Biochemist: The target is plastocyanin, the copper protein that carries electrons in green-plant photosynthesis. What is the site like?

Structural biologist: It is mostly acidic and made largely of loops, with some strand and helix. Every structure and effect here is computed, with no experimental confirmation.

Biochemist: The target sequence is: AQIVKLGGDDGSLAFVPSKISVAAGEAIEFVNNAGFPHNIVFDEDAVPAGVDADAISYDDYLNSKGETVVRKLSTPGVYGVYCEPHAGAGMKMTITVQ

The starting nanobody, numbered sequentially along its chain, is: QVQLQESGGGLVQAGDSLRLSCTTSGSSIKRKVVGWFRQAPGEEREFGASINRYRRTNYADSVKGRFTISRDNAKNTVYLQMNSLKAEDTAVYYCAAFYGIGGRRESEYEYWGQGTQVTVSS

The two are predicted to dock like this:
Amino acid sequence: AQIVKLGGDDGSLAFVPSKISVAAGEAIEFVNNAGFPHNIVFDEDAVPAGVDADAISYDDYLNSKGETVVRKLSTPGVYGVYCEPHAGAGMKMTITVQ
Amino acid sequence: QVQLQESGGGLVQAGDSLRLSCTTSGSSIKRKVVGWFRQAPGEEREFGASINRYRRTNYADSVKGRFTISRDNAKNTVYLQMNSLKAEDTAVYYCAAFYGIGGRRESEYEYWGQGTQVTVSS
Repeated sequence: AQIVKLGGDDGSLAFVPSKISVAAGEAIEFVNNAGFPHNIVFDEDAVPAGVDADAISYDDYLNSKGETVVRKLSTPGVYGVYCEPHAGAGMKMTITVQ
Repeated sequence: QVQLQESGGGLVQAGDSLRLSCTTSGSSIKRKVVGWFRQAPGEEREFGASINRYRRTNYADSVKGRFTISRDNAKNTVYLQMNSLKAEDTAVYYCAAFYGIGGRRESEYEYWGQGTQVTVSS
């Protein structure tokens, strides 16, 4: 499984790492770490054709350290992800699915 | 690709009203913050108003009570109703958008229209 921290250990408003490559169906574990609240929204303008960005997003705010959301992405391609409360501060990531 | 197009600008007299529209193509505004900025000649571009996906609004003090921002997600359009216009409201008005929930700072905005001129004469 690929681990992605929501918020850096230094409190930075970031996905850590902000760029990952995974196999189709590989588990991605988003772990709430620091600087919350966070959520995990897939960018409908930056997902592979046919992917329902809303269906794979996690809209609810994660407010406690250690809260975990797991996603498995089956469609190959590039996925843009942002944290809604912190997207304006640049909290975004890219996932490439092989 | 995401494109924003402003419309509704023009020449009006002080005290008049004007409604600007910002129509988005190539993407939905459903999850976006949409805002209006304005730039008078020789001045820096300044925040006017914004509305987020939850319909919460922000207004610059200079327009509060006179301008109303609204959104129609079905038409992919955001409106700026400008009442009691003053000469100092003369500017190019830019529509802008981004994914998020803030909306007051120019640096948050990713997508920009080309602007529409509003001129208020006395």

What comes of the first step, p.Arg31Tyr + p.Tyr111Arg? In the binder, CDR1's Arg31 packs against target Val41 and forms salt bridges with Asp54 and Asp59, while CDR3's Tyr111 grazes target Asp45.

Structural biologist: The pair is expected to reduce affinity sharply, and no reliable pose emerges. Losing a positive charge among carboxylates is a plausible cause, though either substitution could contribute. The starting design remains the current lead.

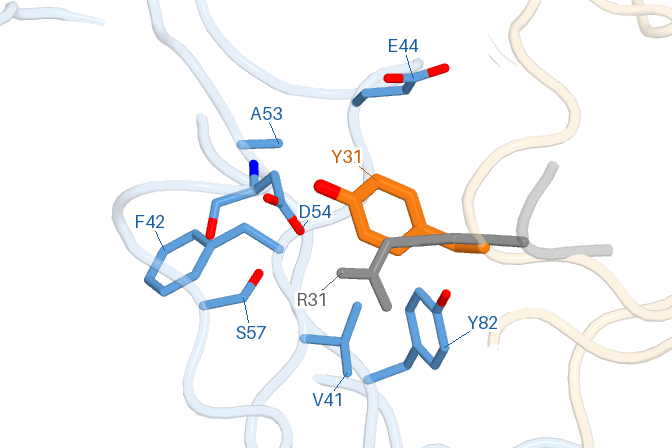
Binder p.Arg31Tyr with target Val41, Asp54 and Tyr82, showing the old side chain in gray, the new in orange and target residues in blue. Here and below, any dashes link polar atoms that lie close in one sampled model; a bond that most other predictions lack is treated as absent in the text.

Biochemist: What about p.Glu110Asp? This CDR3 glutamate forms a salt bridge with target Lys92.

Structural biologist: That variant is predicted to bind more tightly and becomes the current lead. Aspartate keeps the same bridge, so the contacts don't explain the gain; perhaps a shorter side chain gives up less freedom on pairing.

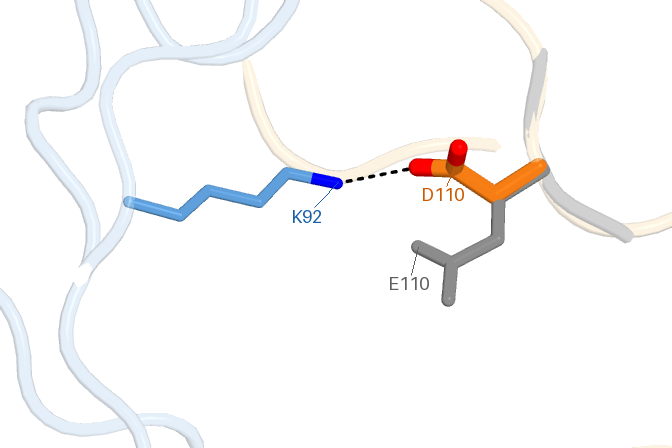
Binder p.Glu110Asp with target Lys92.

Biochemist: Next is p.Arg31Leu, at the binder arginine that touches target Val41, Asp54 and Asp59.

Structural biologist: Much weaker binding is predicted, with no dependable placement, so arginine stays. Leucine could offer packing but cannot pair with aspartates, which suggests that a hydrophobic side chain is insufficient here.

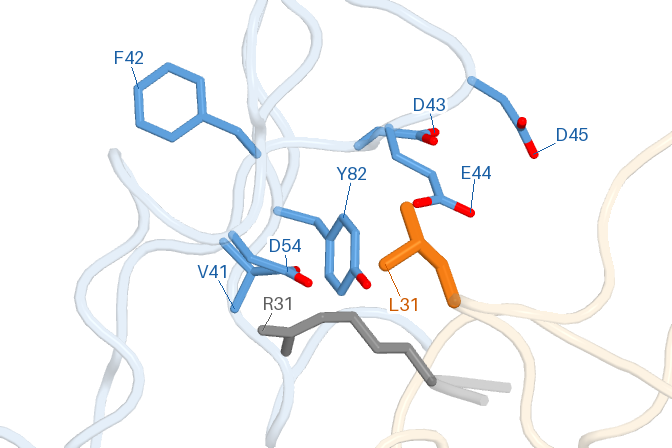
Binder p.Arg31Leu with target Val41, Asp43 and Asp54.

Biochemist: And p.Phe98Lys + p.Glu106Ala, both in CDR3? Phe98 rests on target Gly88, and Glu106 makes no consistent contact.

Structural biologist: Together they are expected to reduce affinity greatly and are dropped. The complex is too uncertain to read. Lysine may be a poor replacement for a ring lying against glycine, but the substitutions aren't separated.

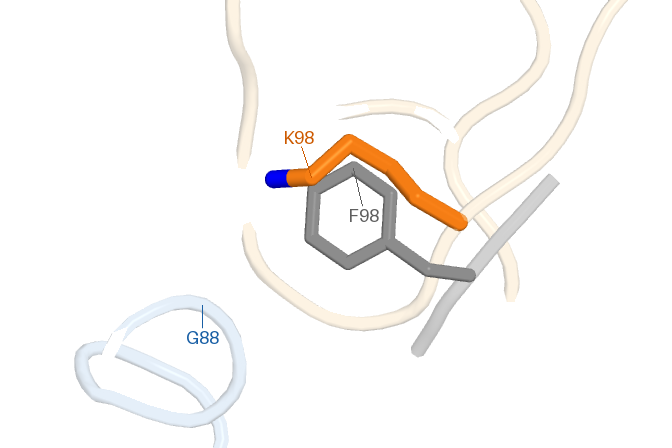
Binder p.Phe98Lys with target Gly88.

Biochemist: How does p.Tyr99Val fare? This CDR3 tyrosine packs against target Asp43, Asp45 and Tyr82, and hydrogen-bonds to Asp45.

Structural biologist: It is predicted to bind far more weakly, without a trustworthy pose, and is set aside. Valine is short, branched and lacks a polar group, so it probably suits this acidic pocket poorly.

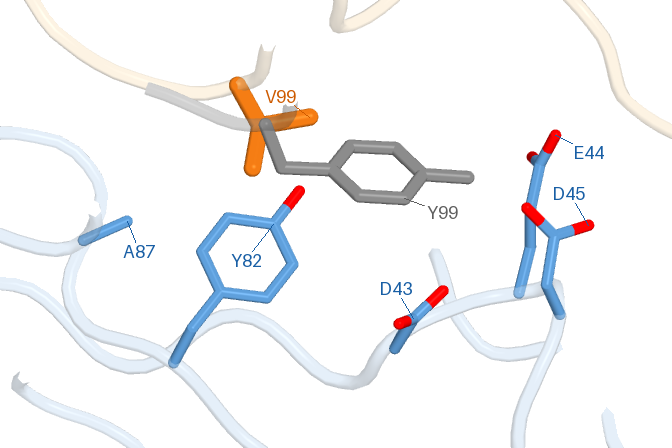
Binder p.Tyr99Val with target Asp43, Asp45 and Tyr82.

Biochemist: Then p.Lys30Arg + p.Tyr99Asn changes that same tyrosine along with CDR1's Lys30, which forms a salt bridge with target Asp54.

Structural biologist: This combination is expected to enhance affinity, and it joins Asp110 in the current lead. Arg30 bridges to target Glu44 as well as Asp54, while Asn99 hydrogen-bonds to target Asp43 and packs on Tyr82. Arginine's broad charged group and asparagine's hydrogen-bond donor both seem suited to carboxylates, though neither can take the credit alone.

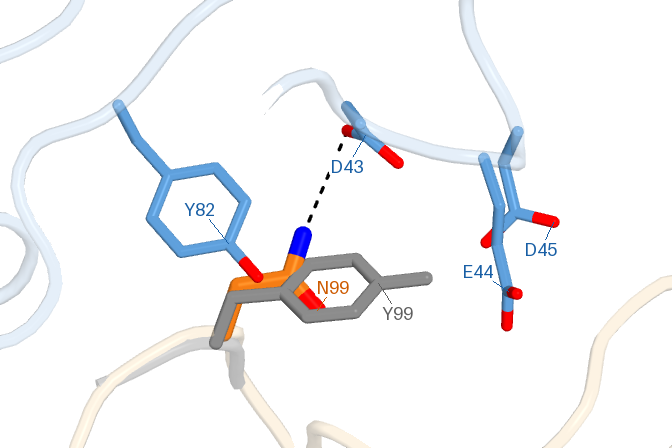
Binder p.Tyr99Asn with target Asp43, Asp45 and Tyr82.

Biochemist: What of p.Ser27Thr + p.Tyr54Arg? CDR1's Ser27 hydrogen-bonds to target Asp45, and CDR2's Tyr54 both packs against and hydrogen-bonds to target Glu84.

Structural biologist: Predicted binding is much weaker, so neither is kept. Thr27 preserves its hydrogen bond, but Arg54 finds no steady partner, although binder Arg53 gains a salt bridge with target Asp59. Losing the tyrosine's contact may be the cost; added positive charge does not automatically help on an acidic surface.

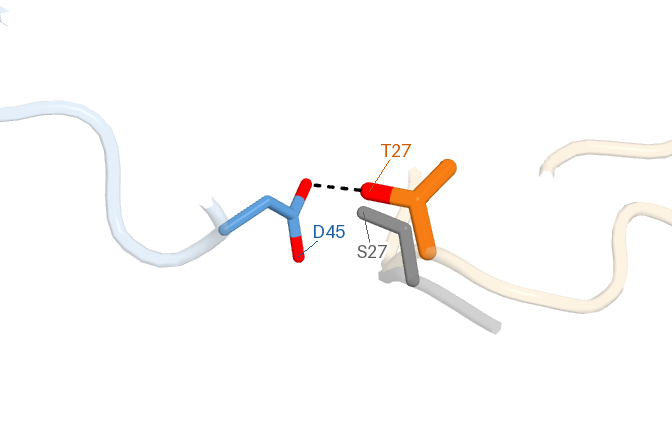
Binder p.Ser27Thr with target Asp45.

Biochemist: Consider p.Ser28Phe + p.Gly100Ser. CDR1's Ser28 brushes target Glu44, and CDR3's Gly100 lightly touches target Tyr82, Glu84 and Ala87.

Structural biologist: These are expected to reduce affinity severely, and the current lead stands. No convincing pose appears. Both add bulk close to the target, so crowding or a changed loop shape is possible.

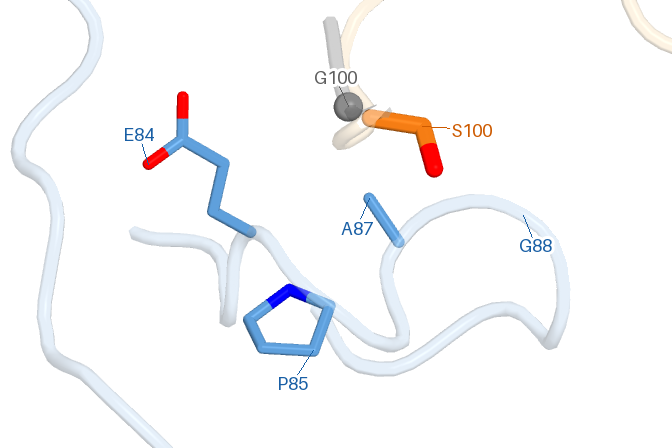
Binder p.Gly100Ser with target Glu84, Pro85 and Ala87.

Biochemist: And p.Asn99Gly? The binder's asparagine hydrogen-bonds to target Asp43 and lies against Tyr82.

Structural biologist: Glycine is predicted to bind far more weakly, with the docking unresolved, so asparagine stays. Like valine, glycine lacks the side-chain hydrogen bonding that tyrosine and asparagine offer, which may be what this position needs.

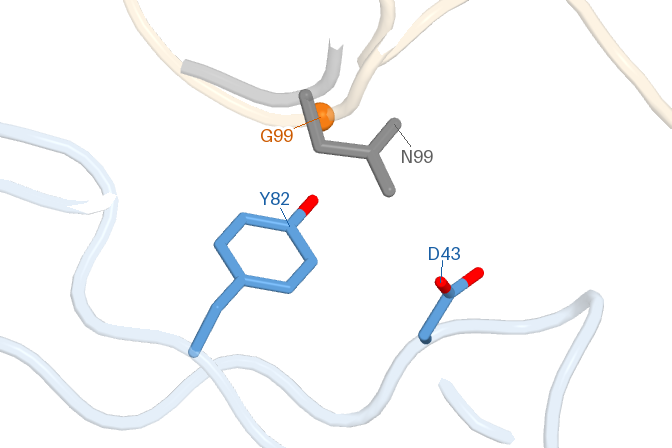
Binder p.Asn99Gly with target Asp43 and Tyr82.

Biochemist: What does p.Ser27Asn do, given the binder serine's hydrogen bond to target Asp45?

Structural biologist: It is expected to reduce affinity and isn't retained. Asn27 still makes that bond, and binder Val2 now packs on target Asp45, so the contacts leave the decline unexplained.

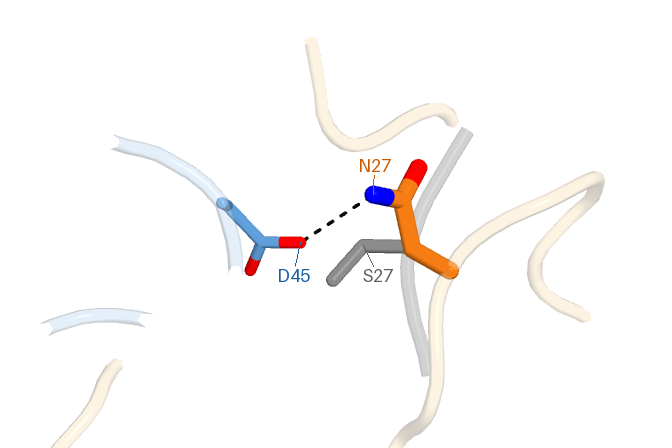
Binder p.Ser27Asn with target Asp45.

Biochemist: Now p.Tyr54His + p.Phe98Gln. The binder's Tyr54 engages target Glu84, and its Phe98 covers target Gly88.

Structural biologist: The variant is predicted to bind much more weakly and is discarded. Its position on the target is uncertain. Each substitution removes a large aromatic surface, so lost packing at either site could be responsible.

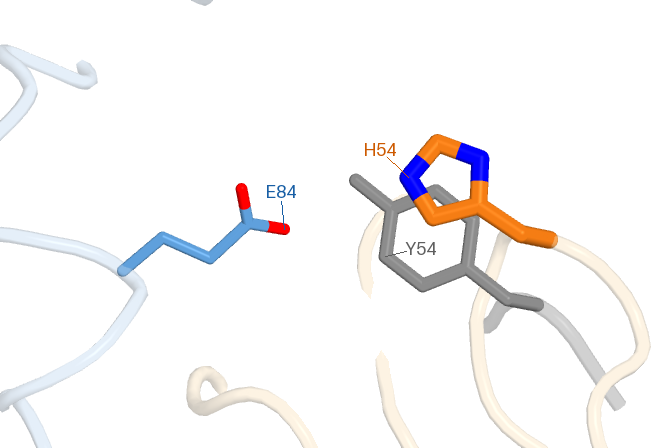
Binder p.Tyr54His with target Glu84.

Biochemist: How about p.Arg31Lys + p.Lys32Gly in CDR1? Arg31 meets target Val41, Asp54 and Asp59, and Lys32 forms a salt bridge with target Asp45.

Structural biologist: Expected affinity falls steeply and no credible complex forms, leaving the current lead unchanged. Position 31 stays positive, but lysine may not span the aspartates as arginine does, and glycine removes the neighbouring charge. Either could matter.

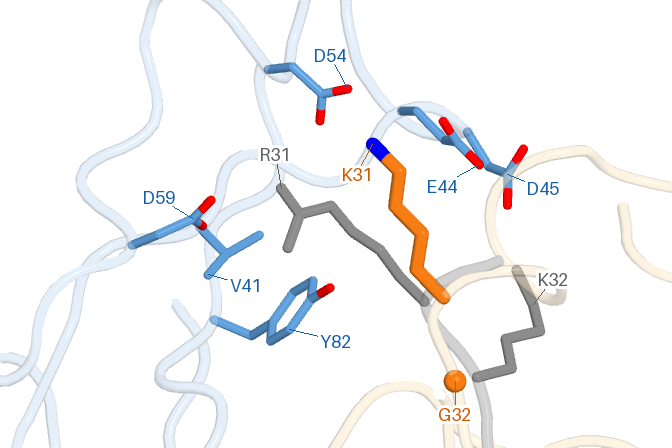
Binder p.Arg31Lys + p.Lys32Gly, overlaid on the earlier design's pose, with target Asp45, Asp54 and Asp59.

Biochemist: Take p.Arg30Ser + p.Ile101Leu. Binder Arg30 pairs with target Glu44 and Asp54, and CDR3's Ile101 packs against target Glu84 and Pro85.

Structural biologist: This design is predicted to bind more weakly and isn't adopted. Leu101 keeps the packing and adds a backbone-to-backbone hydrogen bond with target Glu84. However, Ser30 has no stable contact, and binder Tyr54 stops packing on Glu84. Those losses presumably outweigh the new bond.

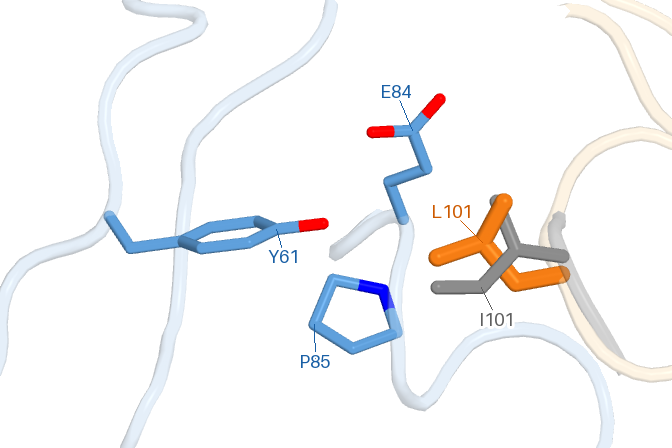
Binder p.Ile101Leu with target Tyr61, Glu84 and Pro85.

Biochemist: What about p.Arg31Tyr by itself, replacing the binder arginine that sits on target Val41 between Asp54 and Asp59?

Structural biologist: Even alone, it is expected to reduce affinity drastically, with no reliable pose, so Arg31 remains. Taken with leucine, this suggests that neutral bulk cannot stand in for the salt bridges.

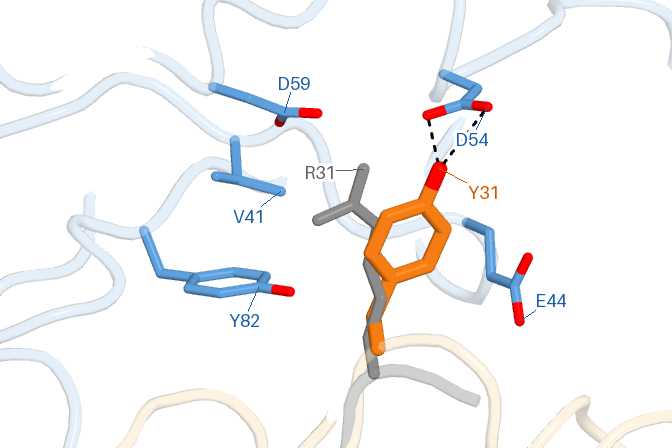
Binder p.Arg31Tyr with target Val41, Asp54 and Asp59.

Biochemist: And p.Gly26Gln? This CDR1 glycine only skims target Asp45.

Structural biologist: Binding is predicted to be far weaker, and glycine stays. Gln26 makes no lasting contact. Binder Ser28 now packs on target Glu44 and hydrogen-bonds to Asp45, but Ser27 loses its hydrogen bond and Arg30 its salt bridges. Glycine probably permits a backbone shape that positions the rest of the loop.

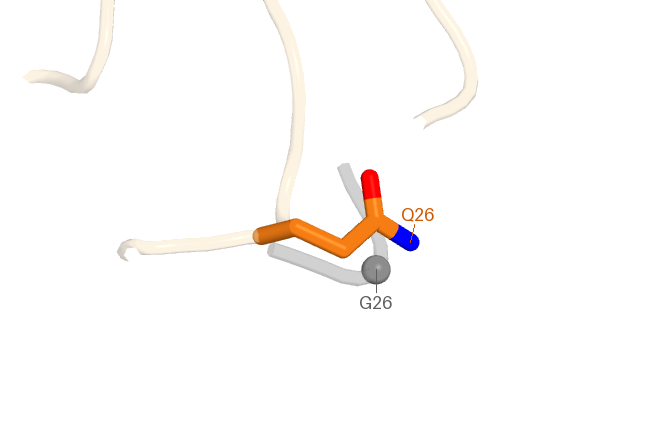
Binder p.Gly26Gln, with the old binder superimposed on the new pose and no target residue near enough to draw.

Biochemist: Next comes p.Arg30Ser + p.Asn99Tyr. Binder Arg30 bridges target Glu44 and Asp54, while Asn99 contacts target Asp43 and Tyr82.

Structural biologist: The pair is expected to reduce affinity substantially and is dropped. Tyr99 packs against target Asp43, Asp45 and Tyr82 and hydrogen-bonds to Glu44 and Asp45, but Ser30 again lacks a steady partner. Both Ser30 variants decline, which implicates the missing charge without isolating it.

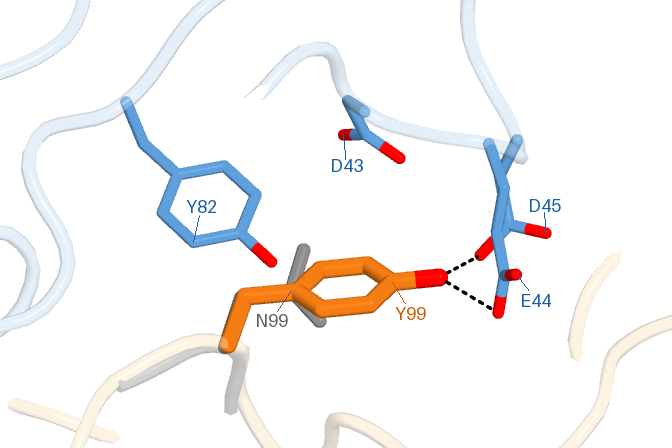
Binder p.Asn99Tyr with target Asp43, Glu44, Asp45 and Tyr82.

Biochemist: What happens with p.Tyr54Asp + p.Gly100Asp? Binder Tyr54 contacts target Glu84, and Gly100 grazes target Tyr82, Glu84 and Ala87.

Structural biologist: It is predicted to bind far more weakly, so the current lead holds. No pose is well defined, but both new carboxylates would sit near target Glu84, making repulsion a reasonable guess.

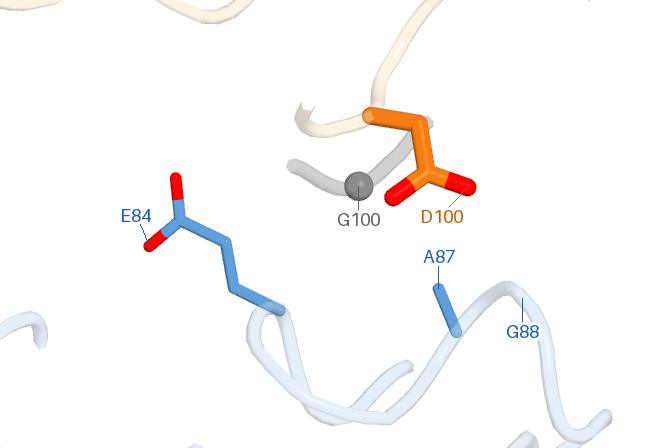
Binder p.Gly100Asp with target Glu84, Ala87 and Gly88.

Biochemist: And p.Ser28Arg + p.Tyr54Ile? Binder Ser28 just reaches target Glu44, and Tyr54 packs and hydrogen-bonds at target Glu84.

Structural biologist: A large drop in affinity is expected, and neither carries forward. Arg28 packs against target Glu44 and forms a salt bridge with it, but Ile54 makes no consistent contact, and binder Glu108 loses its packing on target Gly88. The new bridge apparently cannot compensate.

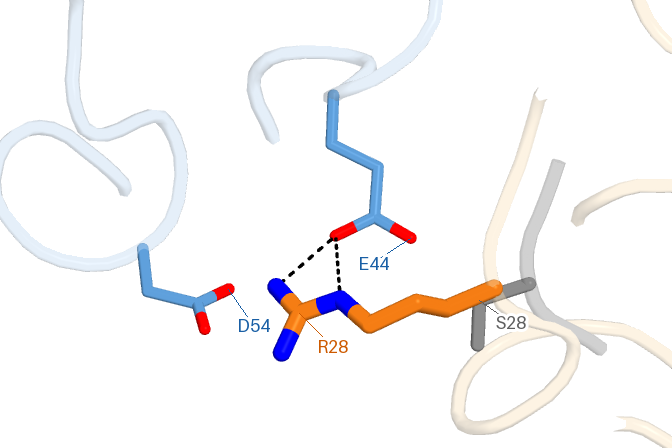
Binder p.Ser28Arg with target Glu44 and Asp54.

Biochemist: How does p.Phe98Tyr + p.Ile101Phe turn out? Binder Phe98 lies on target Gly88, and Ile101 on target Glu84 and Pro85.

Structural biologist: This variant is predicted to bind much more weakly and is set aside. Phe101 retains the same packing partners, while Tyr98 hardly reaches target Gly88. The larger side chains may disturb CDR3's fit, though their effects can't be told apart.

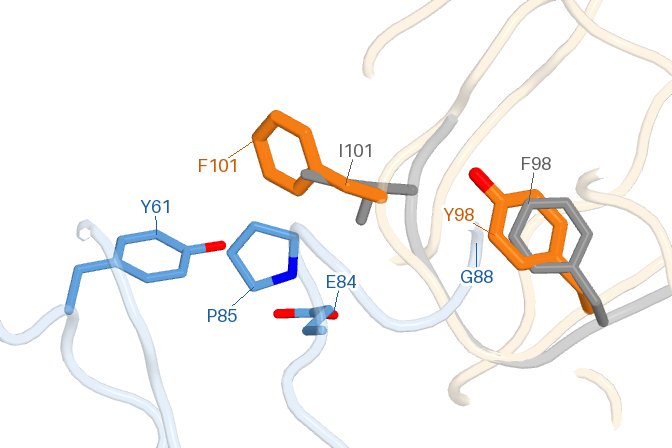
Binder p.Phe98Tyr + p.Ile101Phe with target Glu84, Pro85 and Gly88.

Biochemist: Which design is best overall?

Structural biologist: The one carrying p.Lys30Arg + p.Tyr99Asn + p.Glu110Asp. It is predicted to bind far more tightly than the start, with moderate confidence in its interface.

Its sequence is: QVQLQESGGGLVQAGDSLRLSCTTSGSSIRRKVVGWFRQAPGEEREFGASINRYRRTNYADSVKGRFTISRDNAKNTVYLQMNSLKAEDTAVYYCAAFNGIGGRRESEYDYWGQGTQVTVSS

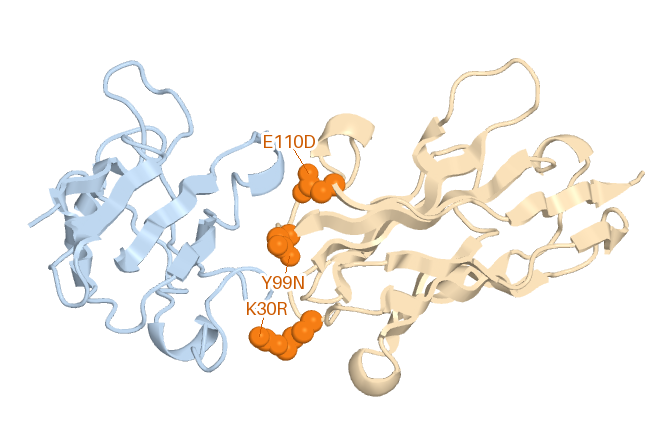
The whole final complex, with the target pale blue, the binder pale orange and side chains that differ from the start as orange spheres.

Biochemist: So what does this target want from a binder?

Structural biologist: The predictions favor a positive CDR1, with Arg30, Arg31 and Lys32 facing target Glu44, Asp45, Asp54 and Asp59. Gly26 seems to shape that loop, and Ser27 supplies a small hydrogen-bond donor for target Asp45. In CDR2, Arg53 and Tyr54 meet target Glu84; every variant replacing that tyrosine declines, though always alongside another substitution.

In CDR3, they favor a hydrogen-bonding side chain at 99, with asparagine facing target Asp43 and Tyr82, and a short acid at 110 for target Lys92. Phe98 and Glu108 pack on target Gly88, and Ile101 on Glu84 and Pro85.

They disfavor neutral residues at binder position 31, valine or glycine at 99, asparagine at 27 and glutamine at 26. Less certainly, they argue against losing the charge at 30, replacing Phe98, enlarging Gly100 or placing acids beside target Glu84.